Interviewer: The starting design is a nanobody against a toxin co-regulated pilus biosynthesis Q family protein from Xanthomonadaceae.

The target, possibly a single domain: MNRLSDVTHAIPLQQTHVYQSSPTDSTLKGLLTRWAKDGGMTLSYLHPNDYTLYVPVGDIRTTSIVEAAAELSRAYAGQGVVVSVEKSRIIVSVAGGSTDVEPLPAAGIAPMSPTPAR

The nanobody: EVQLVESGGRLVRTGGSLRLSCAASGFISSIDNMGWFRQAPGKEREVVAAIDVDSGDAWHADSVKGRFTISRDNAKNTVYLQMNSLKPEDTAVYYCAAGVYDSSTDRFHNYWGQGTQVTVSS

Modelled complex:
Amino acid sequence: MNRLSDVTHAIPLQQTHVYQSSPTDSTLKGLLTRWAKDGGMTLSYLHPNDYTLYVPVGDIRTTSIVEAAAELSRAYAGQGVVVSVEKSRIIVSVAGGSTDVEPLPAAGIAPMSPTPAR
Amino acid sequence: EVQLVESGGRLVRTGGSLRLSCAASGFISSIDNMGWFRQAPGKEREVVAAIDVDSGDAWHADSVKGRFTISRDNAKNTVYLQMNSLKPEDTAVYYCAAGVYDSSTDRFHNYWGQGTQVTVSS
Repeated sequence: MNRLSDVTHAIPLQQTHVYQSSPTDSTLKGLLTRWAKDGGMTLSYLHPNDYTLYVPVGDIRTTSIVEAAAELSRAYAGQGVVVSVEKSRIIVSVAGGSTDVEPLPAAGIAPMSPTPAR
Repeated sequence: EVQLVESGGRLVRTGGSLRLSCAASGFISSIDNMGWFRQAPGKEREVVAAIDVDSGDAWHADSVKGRFTISRDNAKNTVYLQMNSLKPEDTAVYYCAAGVYDSSTDRFHNYWGQGTQVTVSS
């Protein structure tokens, strides 16, 4: 059996979120709903269609939601899908338009912060 | 489980204005977004404008930006499409749609109204 080390190392308690598909995801809208929920973000799904996941989506693995959105936009560009991130929102829209994002509340509340009291 | 009732479509002259309304009922607390789509004869249905009902984030197609404005009421169960500077190219059946999250199946569903005809004459 191995001996314990003579030194200790910090193990971070916080978990870095990795954006990737999972076996339970079946569609683009479903995947992004899960990513938004897990990341403490809001999803604005403004495209008229949903899409099945396919091979390029399975290659996405990153800690950056901005990078994940860009990869999804490339994967679905042929269908006119745009995935963008603004003000803690994931926005799915249609190519050939623009999005007006409402200002966050004046209190500047972080959407990821848990309620202090239970 | 969501019902959408559209109103306001009619004949208007080029340059005129029109406001469409879409009232949602049923399980409206589950509505994530609402939008307006249109389909001209012989063309594919296209999205014109959309709004996230909680945040008020809005999207407009380039073809209508500056002329059309989507908005919502305070209860977030009715959306409007204000259409200004109407052109003959805007002639279409306009459909309201609502995106609904079903937490029991973890799936999104779109619900559609029956459509309202907008005709813009020369």

How does it sit?

Designer: Mostly through CDR2 and the neighbouring framework, which I number sequentially rather than by an antibody scheme. Binder A58, H60 and D62 form backbone hydrogen bonds with target D100, S98 and G96. Binder W59 lies along the target stretch from S93 to T99, and D57 makes a salt bridge with target R89. In CDR1, N33 hydrogen-bonds to the backbone of target Y45. Nothing here is measured in a lab: the structures are predicted, and each effect is judged by how a model rates the interface.

Interviewer: What does D52→L in CDR2 do?

Designer: It is predicted to impair binding, so the start remains the working design. D52 only grazes target L43, S44 and L46, and with leucine the model cannot place the binder reliably. A branched, nonpolar side chain may fit poorly beside that strand, but such light contacts don't settle the cause.

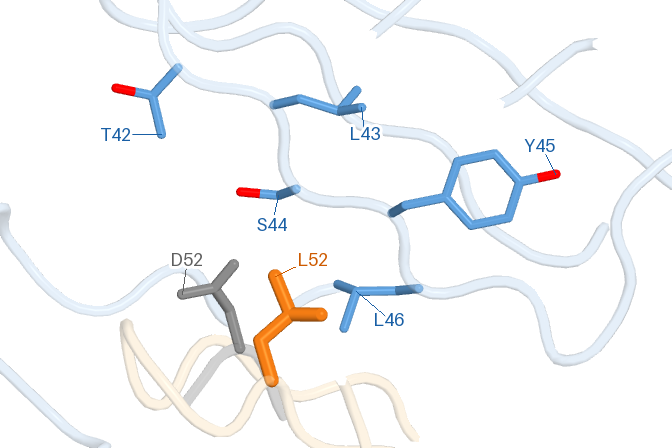
D52→L, with the old side chain gray, the new one orange, and target residues T42 through L46 blue. These views use one predicted model apiece and draw its polar contacts as dashes; the text counts only contacts that most of the models share.

Interviewer: And S55→N, in the same loop?

Designer: That ranks better and enters the working design. Serine merely brushes target R89 and E102, whereas asparagine hydrogen-bonds to target S44. The longer side chain probably helps by reaching a strand that serine falls short of.

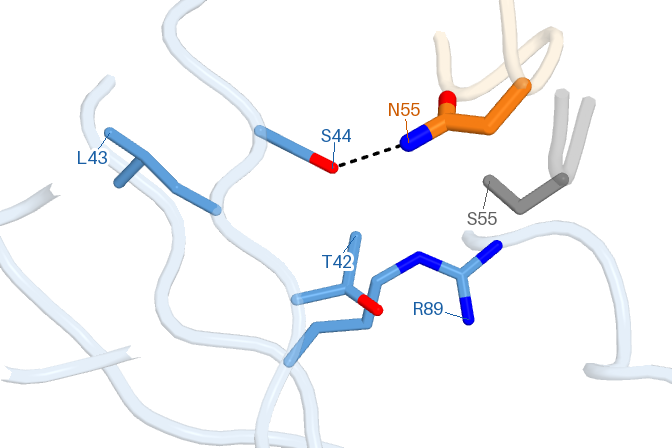
S55→N beside target T42, L43, S44 and R89.

Interviewer: How about M34→E in CDR1?

Designer: It makes a poorer predicted binder, and methionine stays. Neither residue keeps a contact with the target, yet the binder shifts and its W59 loses touch with target T99. This position usually points into a nanobody's core, so a charge there may disturb the support beneath the loops.

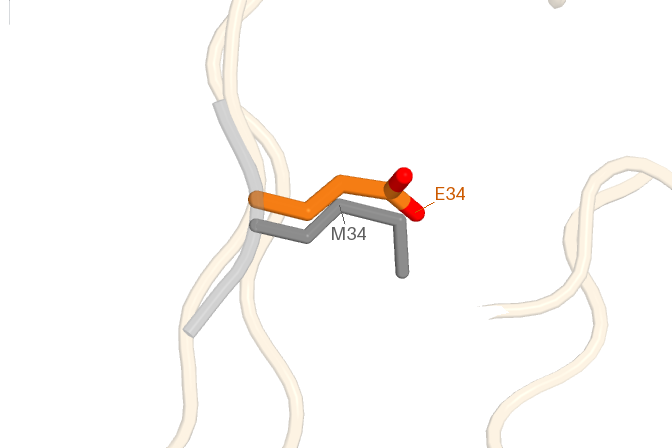
M34→E, with no target residue near enough to be drawn.

Interviewer: What happens with A58→T in CDR2?

Designer: The swap is predicted to improve binding and is carried forward. Both residues make the same backbone hydrogen bond with target D100, while binder K65 stops resting against target S98, so the contacts don't explain the gain. Threonine favors extended backbones and might steady this segment for pairing with the target.

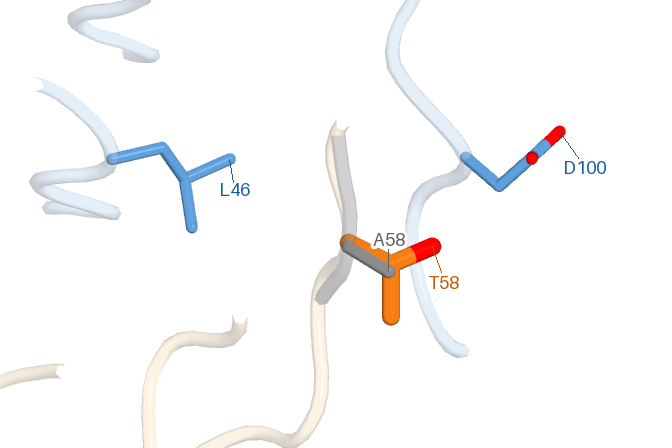
A58→T with target L46 and D100.

Interviewer: Next door, what about D57→Q?

Designer: That variant is predicted to bind far more weakly, so D57 is kept. In the working design, the aspartate forms a salt bridge with target R89, hydrogen-bonds to S44 and the E102 backbone, and sits against S44 and V101. Glutamine yields no dependable arrangement of the complex. It is still polar, but being neutral and longer, it presumably cannot reproduce that network.

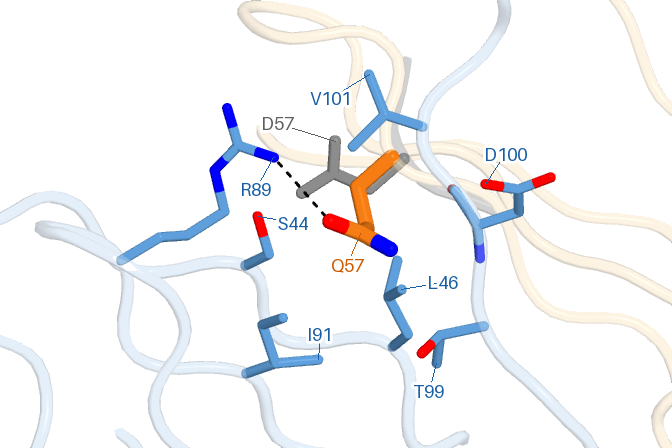
D57→Q among target residues including S44, R89, D100 and V101.

Interviewer: How does N33→D in CDR1 fare?

Designer: It ranks far worse and is dropped. N33 hydrogen-bonds to the backbone of target Y45, and with aspartate the binder's placement becomes uncertain. The two side chains have nearly the same shape, but asparagine can donate a hydrogen bond and charged aspartate cannot. If the partner is a backbone carbonyl, the swap would turn an attraction into a repulsion.

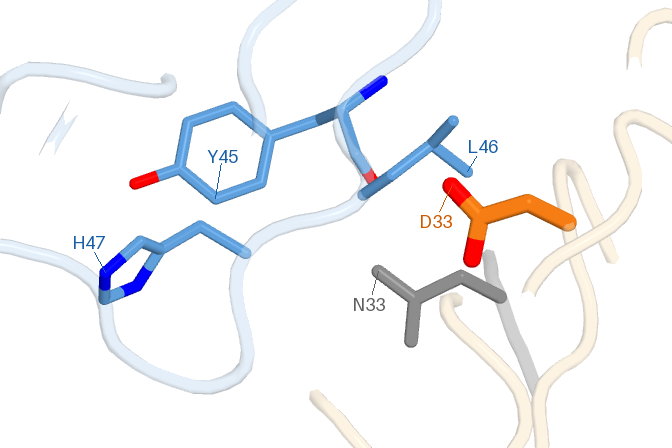
N33→D next to target Y45, L46 and H47.

Interviewer: Back at position 55, what does N55→L give?

Designer: A better predicted binder, which becomes the working design. Asparagine's hydrogen bond to target S44 goes, and leucine instead lies against both T42 and S44. Binder K65 also regains its packing against target S98. Covering this strand seems to be worth more than the hydrogen bond. Even polar residues offer carbon surface, such as threonine's methyl group, while an exposed hydrogen bond must compete with water.

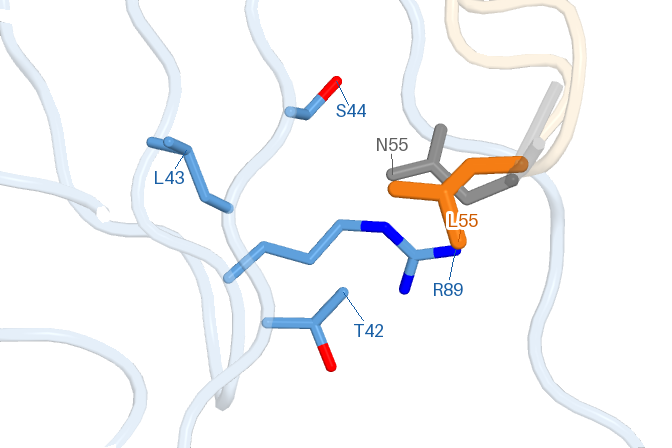
N55→L alongside target T42, L43, S44 and R89.

Interviewer: Over in CDR3, what about Y101→H?

Designer: This version is predicted to bind more tightly, so histidine is adopted. By this step the tyrosine leans on target K29, which histidine hardly reaches. Less contact doesn't account for a gain. The smaller ring may be easier for the loop to accommodate, though that is conjecture.

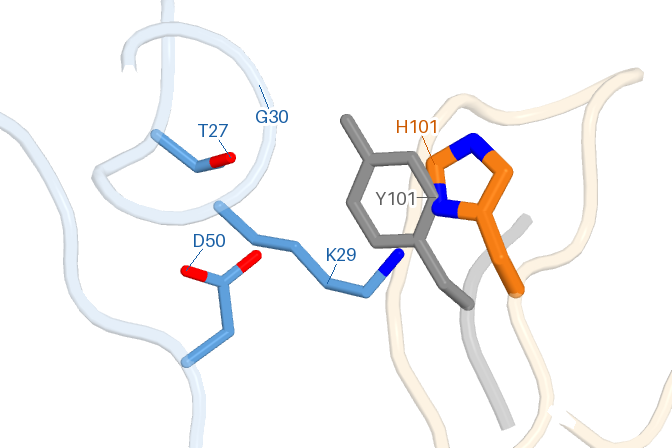
Y101→H with target T27, K29, G30 and D50.

Interviewer: What comes of D57→Y in CDR2?

Designer: It is predicted to impair binding severely, and the working design keeps aspartate. D57 ties together target S44, R89, V101 and E102, whereas the tyrosine variant has no trustworthy placement. Glutamine and tyrosine both add size and remove the negative charge, which suggests that a short acid suits this spot beside target R89. These swaps don't separate size from charge.

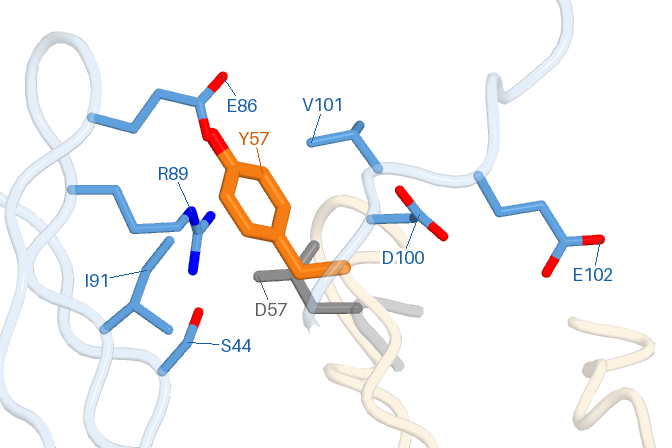
D57→Y amid target residues including S44, R89, V101 and E102.

Interviewer: And if the swap is L55→F?

Designer: The design ranks worse, so leucine stays. In the working design, leucine touches target T42, S44 and R89. Phenylalanine keeps T42 and R89 but loses S44, which binder D52 now lies against. The flat, rigid ring probably matches this surface less well than a branched chain does, so being hydrophobic appears to be only part of the requirement.

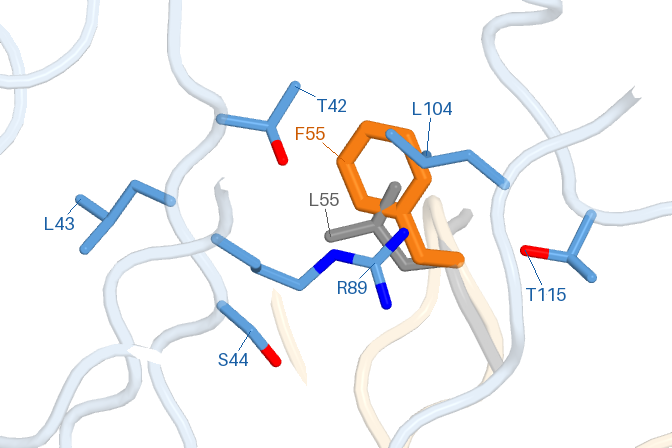
L55→F near target residues including T42, S44 and R89.

Interviewer: Where does D52→Y land?

Designer: It is a far poorer predicted binder and is set aside. Aspartate only skims target L43 through L46, but with tyrosine the model finds no convincing complex. Since leucine also ranks worse here, I infer that there is little spare room, or that the acid helps organize CDR2. Light contact doesn't mean a position is free to change.

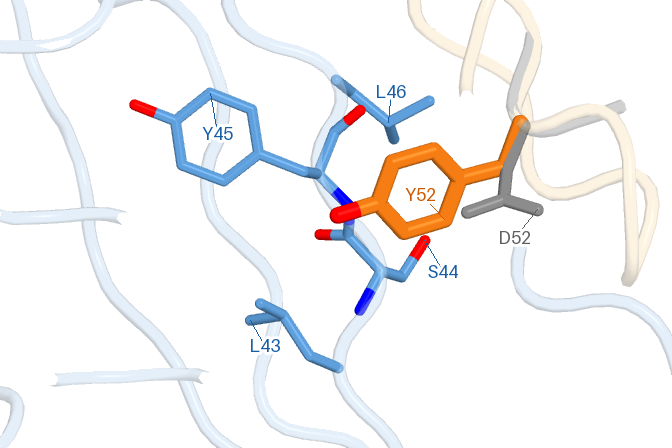
D52→Y laid onto the earlier design's pose, with target L43, S44, Y45 and L46.

Interviewer: What is the effect of L55→G?

Designer: Binding is predicted to be much weaker, and leucine is retained. Its packing against target T42, S44 and R89 gives way to faint contact with R89 and E102. Glycine has no side chain to cover that patch, and its flexibility may also loosen the loop that carries binder D57.

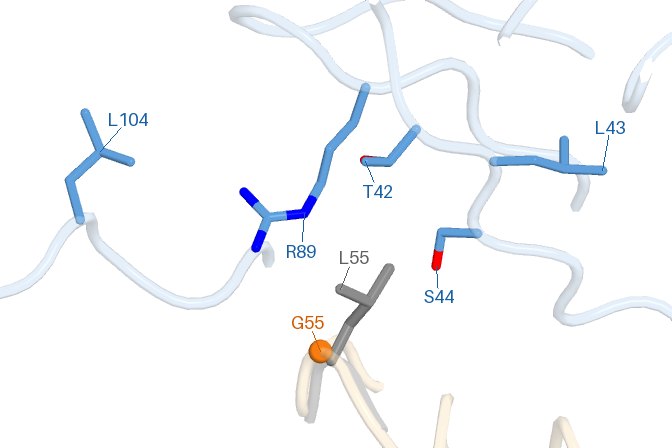
L55→G with target T42, L43, S44, R89 and L104.

Interviewer: At the end of CDR2, how does W59→Q do?

Designer: It ranks worse, leaving the working design unchanged. Tryptophan spreads across target L46, S93, V94, G97, S98 and T99, and hydrogen-bonds to the V94 backbone. Glutamine preserves that bond and still meets S93, V94 and T99, but loses L46, G97 and S98. That points to the broad ring surface contributing something beyond the hydrogen bond.

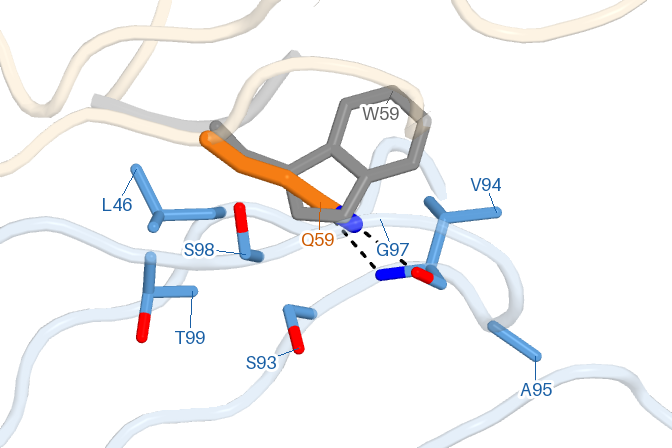
W59→Q beside target residues including L46, S93, V94 and T99.

Interviewer: And W59→Y?

Designer: This is also a poorer predicted binder, so tryptophan remains. Tyrosine keeps the bond to the target's V94 backbone and the contacts with L46, V94, G97 and T99, but gives up S93 and S98. Each replacement covers only part of tryptophan's footprint, so the larger double ring seems the better match.

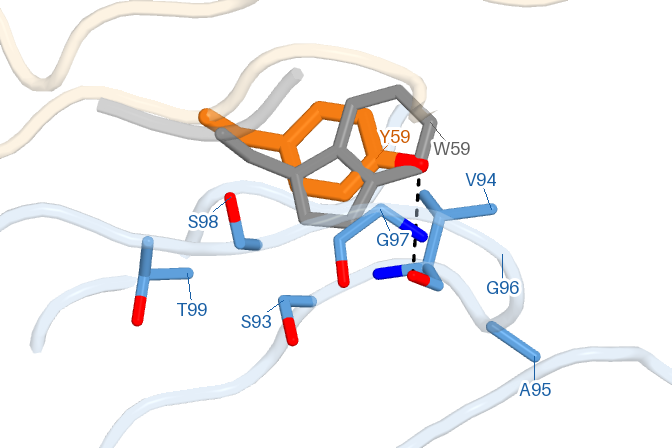
W59→Y along the target stretch from S93 to T99.

Interviewer: What about D54→R, also in CDR2?

Designer: It ranks about the same, and the working design keeps D54. Neither side chain holds a lasting contact with the target. The position probably faces solvent, where even a reversal of charge can be tolerated.

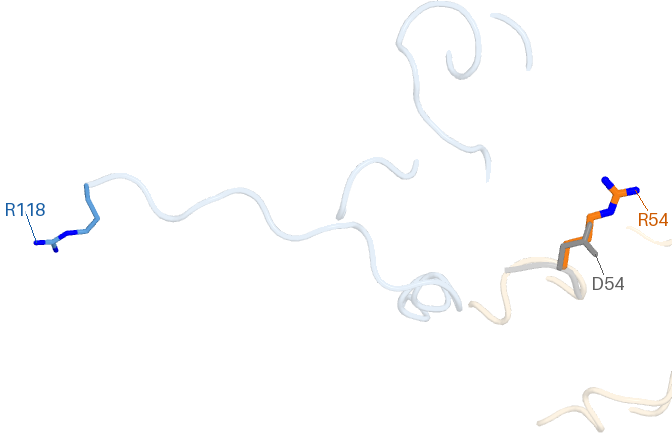
D54→R with target R118.

Interviewer: How does L55→D turn out?

Designer: It is predicted to impair binding greatly and is not taken up. Aspartate hydrogen-bonds to target S44, but leucine's packing across T42, S44 and R89 is gone. The binder also moves, and its F108 loses contact with target D50. Asparagine bonds to S44 too and also ranks below leucine, so that bond seems a poor substitute for coverage. Another acid among binder D52, D54 and D57 may add repulsion within the loop.

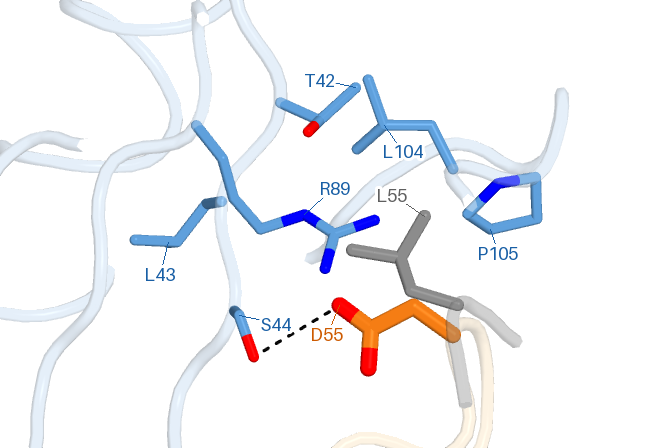
L55→D near target residues including T42, S44 and R89.

Interviewer: Which design comes out on top overall?

Designer: The one carrying S55→L, A58→T and Y101→H. It ranks far better than the start, and its interface is predicted with confidence.

Its sequence: EVQLVESGGRLVRTGGSLRLSCAASGFISSIDNMGWFRQAPGKEREVVAAIDVDLGDTWHADSVKGRFTISRDNAKNTVYLQMNSLKPEDTAVYYCAAGVHDSSTDRFHNYWGQGTQVTVSS

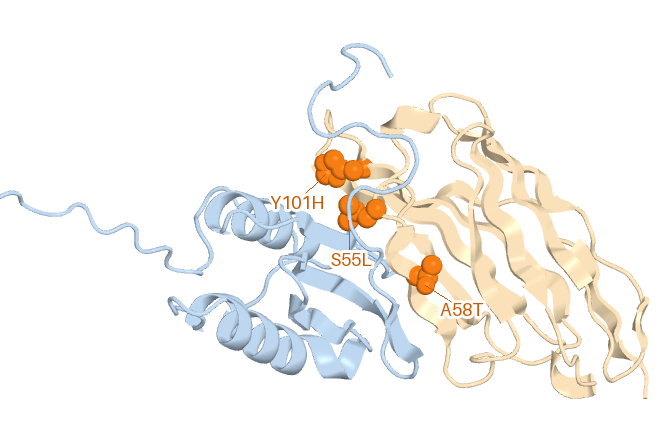
The whole final complex, with the target pale blue, the binder pale orange and the side chains that differ from the start as orange spheres.

Interviewer: So what does this target want from a binder?

Designer: The predictions favor a binder that pairs its backbone with target G96, S98 and D100, with threonine preferred over alanine at binder position 58. They favor a short acid at 57 facing target R89, tryptophan at 59 spanning target L46 and the S93 to T99 stretch, and a neutral amide at 33 for the target's Y45 backbone. At 55, a medium-sized nonpolar side chain covering target T42, S44 and R89 does best. Histidine is preferred to tyrosine at 101, for unclear reasons.

Around that core, binder D32 forms a salt bridge with target K29, F37 meets target P48, and F108 rests on target K29, Y45, N49 and D50, though no step tests those positions.

The predictions argue against leucine or tyrosine at binder position 52, an acid at 33 or 34, larger neutral residues at 57 and smaller ones at 59. At 55 they disfavor phenylalanine and, more strongly, glycine or aspartate. Position 54 appears to accept either charge.